Mutations in a minibinder directed at a Paracoccaceae transcriptional regulatory protein

The target is a transcriptional regulatory protein from unclassified Paracoccaceae, or possibly one domain of it.

Target sequence: MKRILNRKSLSEQVAEALGEDIRDGRLKLGQMLSENQIATDLGVSRTPVREAFSHLEFQGLLVTKPQSGTFVFSPSQEDIKEIFEIRSCLELQGLQSSLKASEKTFSVALHSICEEMDSAFNAGDEDKYAKLDHRFHESFVLFSGNRLLASVYNPISLKLRALANNNLLIKMLDEVSHSEHLQIAQNFGHKQFFEVKTLMTQHLARFEGVLDQYQMSDPI

Starting binder sequence: DDDDDDDDDDEDLAAALARLIQIVLSGDGDDDEIAPAIDQLENSSNPDVRQLGREARRVLRDSDDNSADRRFDILEIVIDKFRRAD

Predicted complex (target, then binder):
Amino acid sequence: MKRILNRKSLSEQVAEALGEDIRDGRLKLGQMLSENQIATDLGVSRTPVREAFSHLEFQGLLVTKPQSGTFVFSPSQEDIKEIFEIRSCLELQGLQSSLKASEKTFSVALHSICEEMDSAFNAGDEDKYAKLDHRFHESFVLFSGNRLLASVYNPISLKLRALANNNLLIKMLDEVSHSEHLQIAQNFGHKQFFEVKTLMTQHLARFEGVLDQYQMSDPI
Amino acid sequence: DDDDDDDDDDEDLAAALARLIQIVLSGDGDDDEIAPAIDQLENSSNPDVRQLGREARRVLRDSDDNSADRRFDILEIVIDKFRRAD
């Protein structure tokens, strides 16, 4: 029997729309949200909006502050360090798994991504480079052959993209970081996997010192 | 750097597999790049590349609710072709 009508509940659709707005920076980190206003804007009742808020709060994308309301997450420096720590754990596991699941195919993917990154870097195209940076990191999870790893990574990826789109990740056209991307792909292609792990670990850890520079862009 | 040992692939097929990898890496967010890439595969003079393009389009059409599974399904096609080509 075919099911032609809505395959997702209305609350799931609202949660996805809000999550995309958070990811893309249309809803700013720390922004207050109103159930009534969102229901009006989307042309739905409050019930699916309230359910969507609960779902997003469980994922850590919304925070309800008693007596104050519901807000888009606004991570502290410590929260950001925790996000990157988990990101590193998942991406390094993805690297290890890719060696058995897709070594040759992943080598092709890394070189393809890095060719585009080099072109965007040389053109000074920050927006394109930022999108390619996310593709580079996500590829370690996609080529892991582990669908559960990918599903766990997805909310982390959403938070990382939201941080980038709120200017909390600076110097996307950083020459050191770009050189690291190219070296990782090159060493992977030459089957120097110990060096790849070392380079990835150093690359992932380097951002911790940079995040303090974006404290000044927080809402006043 | 010596890559001679592992290269027995048809250049057309290798380029097509690289295009599918780009489609997978793009995810669901850019129809302006995905559709033209699949069109190019389906219009290739190489029958193996045309078949690859048809398989990719079928997966994109059939997987409306789960973009992660769709991306993994396309990747499995690519990985299988690399193994069989070698």

All structures and binding outcomes described here come from computation, and none has been measured.

The first step is Leu75Val, in helix 4 of the binder, where the leucine rests against the target's Leu142 and Phe143. Engagement of the target is predicted to remain essentially unchanged. Valine still reaches Phe143 but not Leu142, and a salt bridge from binder Glu76 to target Arg147 disappears. A smaller hydrophobic side chain seems sufficient here, and the starting sequence remains the working design.

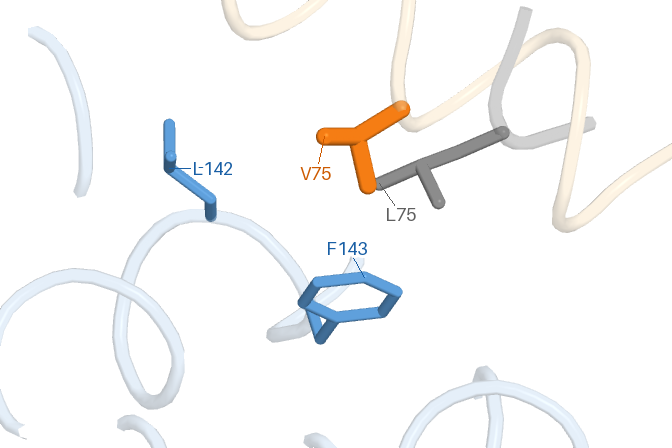
Leu75Val beside target Leu142 and Phe143, with the old side chain in gray, the new one in orange and target residues in blue. These views use one predicted model apiece and draw its polar contacts as dashes; the text goes by what most predictions agree on, which may be fewer bonds.

The second step combines Arg61Asp in helix 3 with Asn66Ser in the following loop; neither original residue has a steady contact with the target. This form of the binder is predicted to grip more tightly, and it becomes the working design. The new residues make no lasting contact either, so the contacts do not explain the gain, and neither mutation can be credited alone.

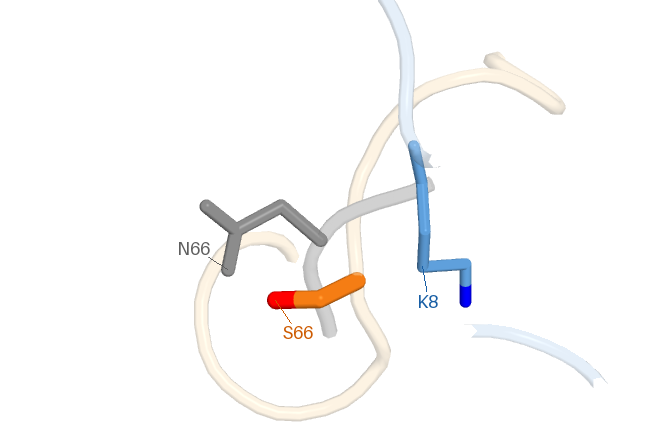
Asn66Ser, shown with target Lys8.

Next, Gly29Glu alters a loop residue with no regular target partner, while Phe82Leu replaces a helix 4 ring lying against target Thr105 and Val108. In this binder, the pair reduces predicted binding and is set aside. The variant cannot be placed reliably on the target. Leucine may cover that surface less well than phenylalanine, although losing a flexible glycine could also matter.

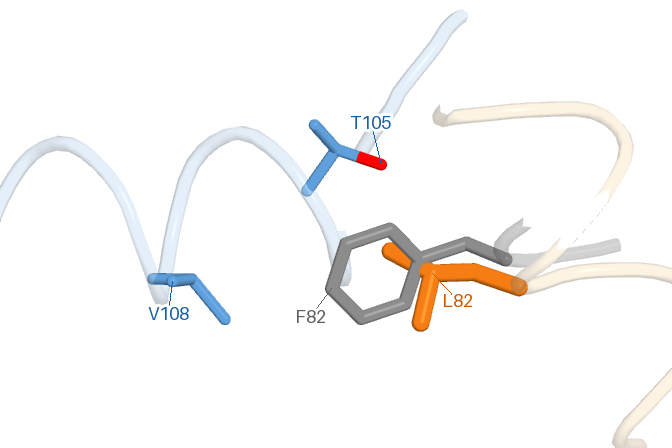
Phe82Leu beside target Thr105 and Val108.

Phe72His changes a helix 4 residue that nestles among the target's Leu142, Asn146, Arg147 and Ala150. Predicted engagement wanes sharply, and the working design keeps its phenylalanine. No dependable bound arrangement emerges. Histidine is smaller and more polar, and probably a poor substitute against the leucine, the alanine and the aliphatic stem of the arginine.

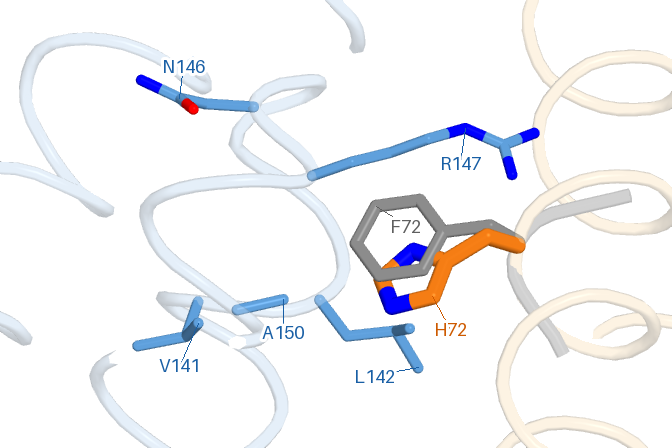
Phe72His among target Val141, Leu142, Asn146, Arg147 and Ala150.

Ser67Asp falls at the beginning of helix 4, where the serine makes no persistent target contact. The Ser67Asp form is expected to grip about as tightly as the working design, and is not retained. The aspartate lies near the target's Glu20, but any repulsion between these like charges appears to cost little.

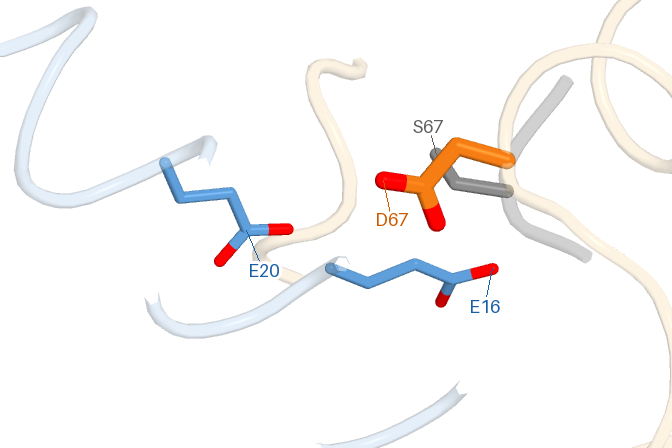
Ser67Asp, shown with target Glu16 and Glu20.

The following step pairs Arg71Lys with Leu75Glu in helix 4. The arginine forms a salt bridge with target Glu138 and leans on Leu142, while the leucine touches target Phe143. Together the mutations greatly reduce computed binding, and both are discarded. The binder's placement becomes uncertain. Since valine is tolerated at position 75, a charge against the hydrophobic patch is a more plausible cause than the loss of leucine's exact shape, but the lysine may contribute too.

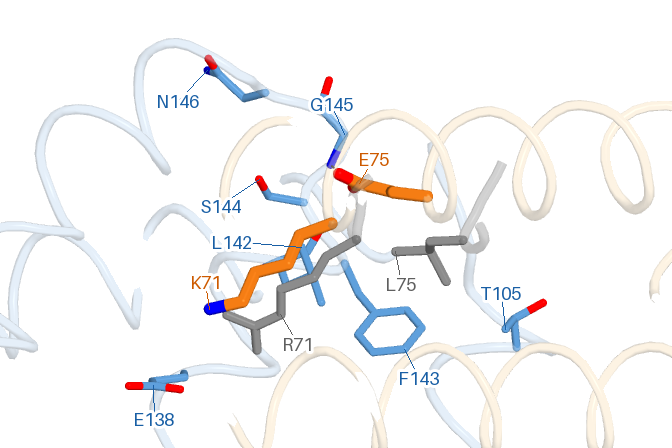
Arg71Lys and Leu75Glu, with target residues including Thr105, Glu138, Leu142 and Phe143.

Ala14Tyr and Asp64Arg are then introduced together. The alanine, in helix 1, has no stable target contact, whereas the loop aspartate lies against target Arg7. Modelled engagement persists at about the same level, leaving the working design as it is. The tyrosine only grazes target Val108, and the new arginine only brushes Arg7. Tolerance of both added bulk and a reversed charge suggests that these positions are peripheral.

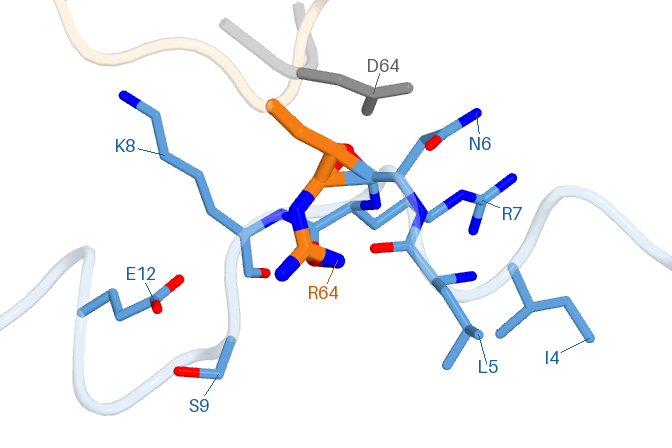
Asp64Arg near the target's amino terminus, including Arg7, Lys8 and Glu12.

Ile79Phe replaces a helix 4 side chain seated against target Ser102 and Thr105. This form is predicted to grip less tightly, so isoleucine stays. With no trustworthy model of the complex, the reason is conjectural: the larger, rigid ring may not fit where the branched aliphatic chain does.

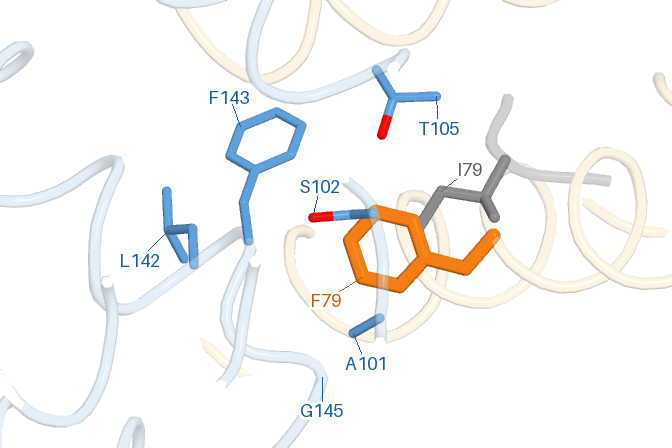
Ile79Phe, with target residues including Ala101, Ser102, Thr105 and Phe143.

Ser26Lys lengthens a helix 1 residue that only just reaches target Arg135. In this binder, the mutation does not appreciably alter predicted binding and is not carried forward. The lysine lies along Arg135, and the added contact may be offset by bringing positive charges together.

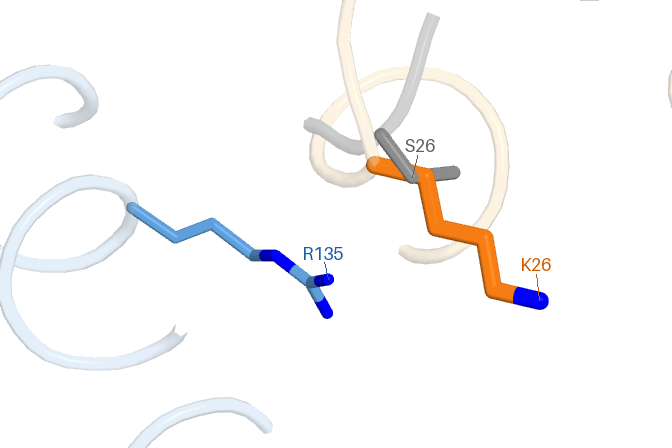
Ser26Lys beside target Arg135.

Also in helix 1, Ile21Gln is combined with Leu25Trp. The isoleucine contacts the target's Thr105, Val108 and Ala109, and the leucine its Ala109, Ile113, Arg135 and Phe143. Computed engagement falls steeply, and the pair is dropped. No convincing binding position is found. Glutamine brings a polar amide to a largely nonpolar surface, and tryptophan may be too bulky for the leucine's niche; either or both could be responsible.

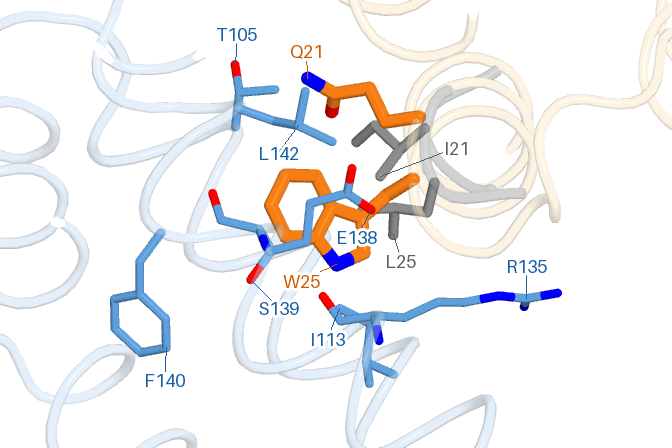
Ile21Gln and Leu25Trp, with the variant superimposed on the earlier design's pose, near target residues including Thr105, Ile113 and Arg135.

Another step joins Ile23Leu, at a helix 1 position without steady target contact, to Phe72His, which again replaces the ring lying among target Leu142, Asn146, Arg147 and Ala150. This form is expected to grip far less tightly and is not adopted. Its position on the target is unresolved. Because Phe72His alone produces a similar loss, it is the likely cause, and Ile23Leu offers no evident rescue.

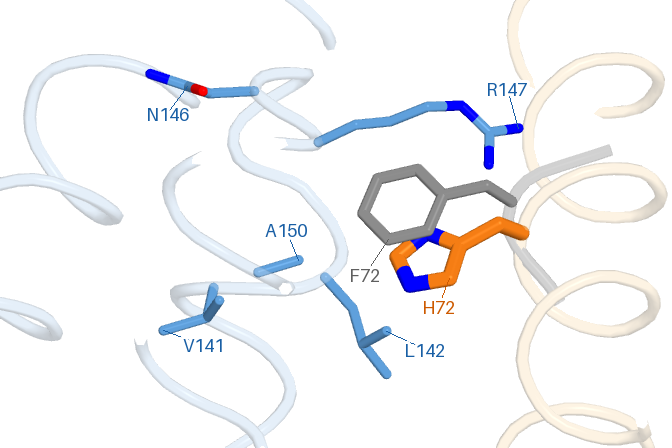
Phe72His in the double variant, with target Val141, Leu142, Asn146, Arg147 and Ala150.

Asp30Ser removes a charge from a loop position that has no consistent target partner. The mutation leaves predicted binding much the same, and the aspartate is kept. Serine likewise finds no partner, which probably explains the indifference. Elsewhere, binder Phe72 gains contact with target Gly145, and binder Ile21 loses contact with target Val108.

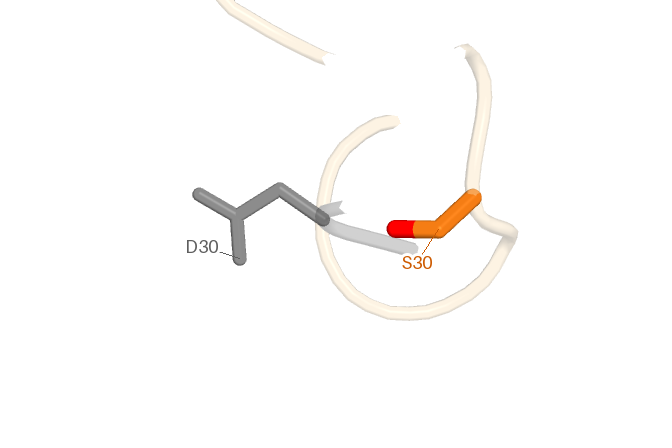
Asp30Ser, with the old binder superimposed on the new pose and no target residue near enough to draw.

Arg57Met and Leu75Ile come next. The arginine, in helix 3, makes no sustained target contact, while the leucine in helix 4 rests on target Phe143. Engagement is predicted to intensify, and this variant becomes the working design. Met57 also stays clear of the target, but Ile75 meets both Leu142 and Phe143. Binder Phe72 picks up target Gly145, while binder Asp69 and Glu76 lose their salt bridges to target Arg147. Isoleucine, branched like valine but as large as leucine, may fit the hydrophobic patch better, though its effect cannot be separated from that of Arg57Met.

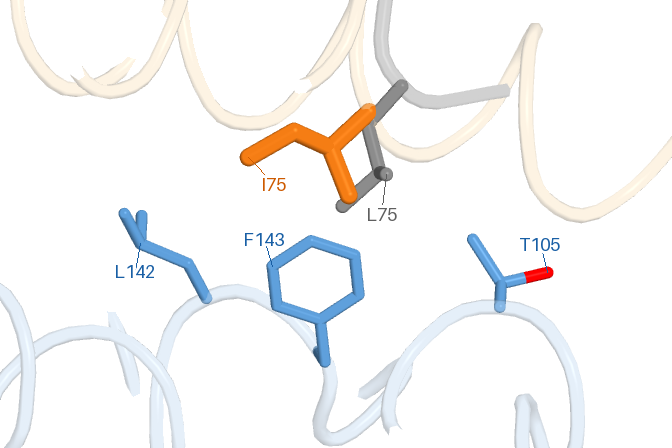
Leu75Ile beside target Thr105, Leu142 and Phe143.

Asp69Glu adds a methylene group to a helix 4 residue that now only skims target Arg147. The Asp69Glu form is modelled as gripping more tightly and takes over as the working design. Glutamate lies against target Arg147 and Ser151, forming a salt bridge with the former and a hydrogen bond with the latter. As the charge is unchanged, longer reach is the likely advantage. Elsewhere, binder Asp31 and Asp65 gain salt bridges to target Lys8 and Arg147, respectively, and binder Ala68 meets target Asn154. Binder Ile21 loses its packing against target Ala109, as does binder Asp64 against target Arg7.

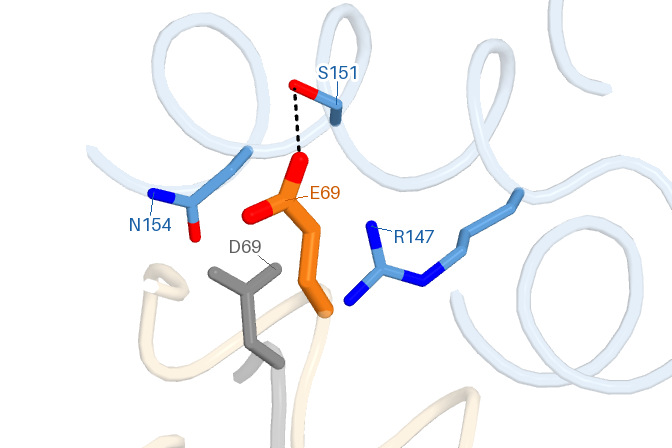
Asp69Glu, with target Arg147, Ser151 and Asn154.

Ser26Asp is then paired with Ala68Met. The serine in helix 1 lightly touches target Arg135, and the alanine in helix 4 sits against target Asn154. In this binder, the pair greatly boosts predicted binding and is carried forward. Asp26 forms a salt bridge with Arg135, despite lying near the target's negatively charged Glu116. Met68 extends across target Glu138, Val141, Leu142, Ala150, Tyr153 and Asn154, with a backbone hydrogen bond to Asn154. Binder Gln22 gains a hydrogen bond to Glu116, binder Ser66 reaches Asn154, and binder Asp28 trades a backbone hydrogen bond with target Arg23 for a salt bridge with Arg135. Binder Asp31 loses its bridge to target Lys8, and binder Arg71 its contact with Leu142. Methionine plausibly fills a partly hydrophobic hollow that alanine leaves empty, while aspartate complements Arg135 as lysine cannot, but their separate contributions are unknown.

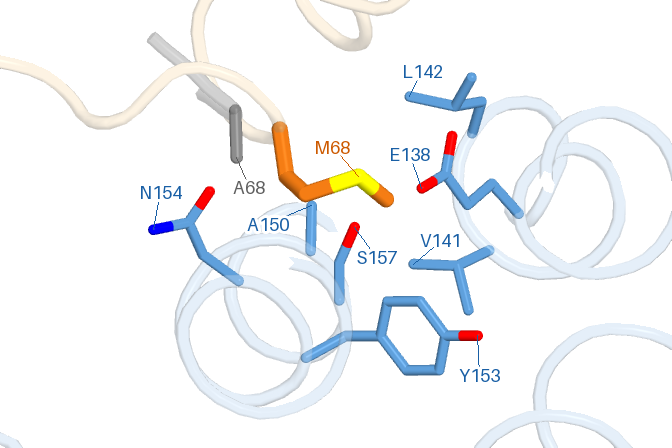
Ala68Met among target Glu138, Val141, Leu142, Ala150, Tyr153, Asn154 and Ser157.

The best design overall carries Ser26Asp, Arg57Met, Arg61Asp, Asn66Ser, Ala68Met, Asp69Glu and Leu75Ile. It is predicted to bind far better than the starting sequence, and its interface is modelled with confidence.

Final binder sequence: DDDDDDDDDDEDLAAALARLIQIVLDGDGDDDEIAPAIDQLENSSNPDVRQLGREAMRVLDDSDDSSMERRFDIIEIVIDKFRRAD

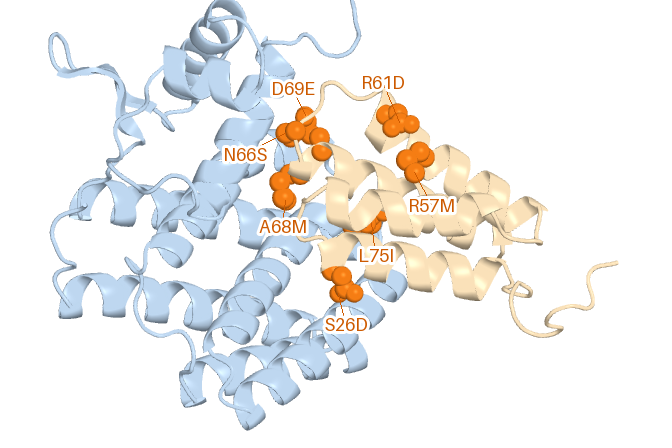
The whole final complex, with the target in pale blue, the binder in pale orange and side chains that differ from the start as orange spheres.

The predictions favor a binder whose helix 4 presents a hydrophobic face to the target surface around Leu142, Phe143 and Ala150. The clearest evidence, from single mutations, supports phenylalanine over histidine at binder position 72 and isoleucine over phenylalanine at 79, beside target Ser102 and Thr105. Paired mutations further suggest a long, flexible nonpolar residue at 68 and an aliphatic one at 75. They also argue for keeping Ile21 and Leu25 in helix 1, and perhaps Phe82, although it lies outside the final interface.

Around this core, the models favor charges that complement the target and can reach it: glutamate at binder position 69 for target Arg147 and Ser151 and, less certainly, aspartate at 26 for target Arg135 and arginine at 71 for target Glu138. The changes tried at binder positions 14, 30, 64 and 67 make little predicted difference. The changes to avoid are those found in the disfavored variants, chiefly polar or charged side chains at 21, 72 and 75 and large aromatic rings at 25 and 79.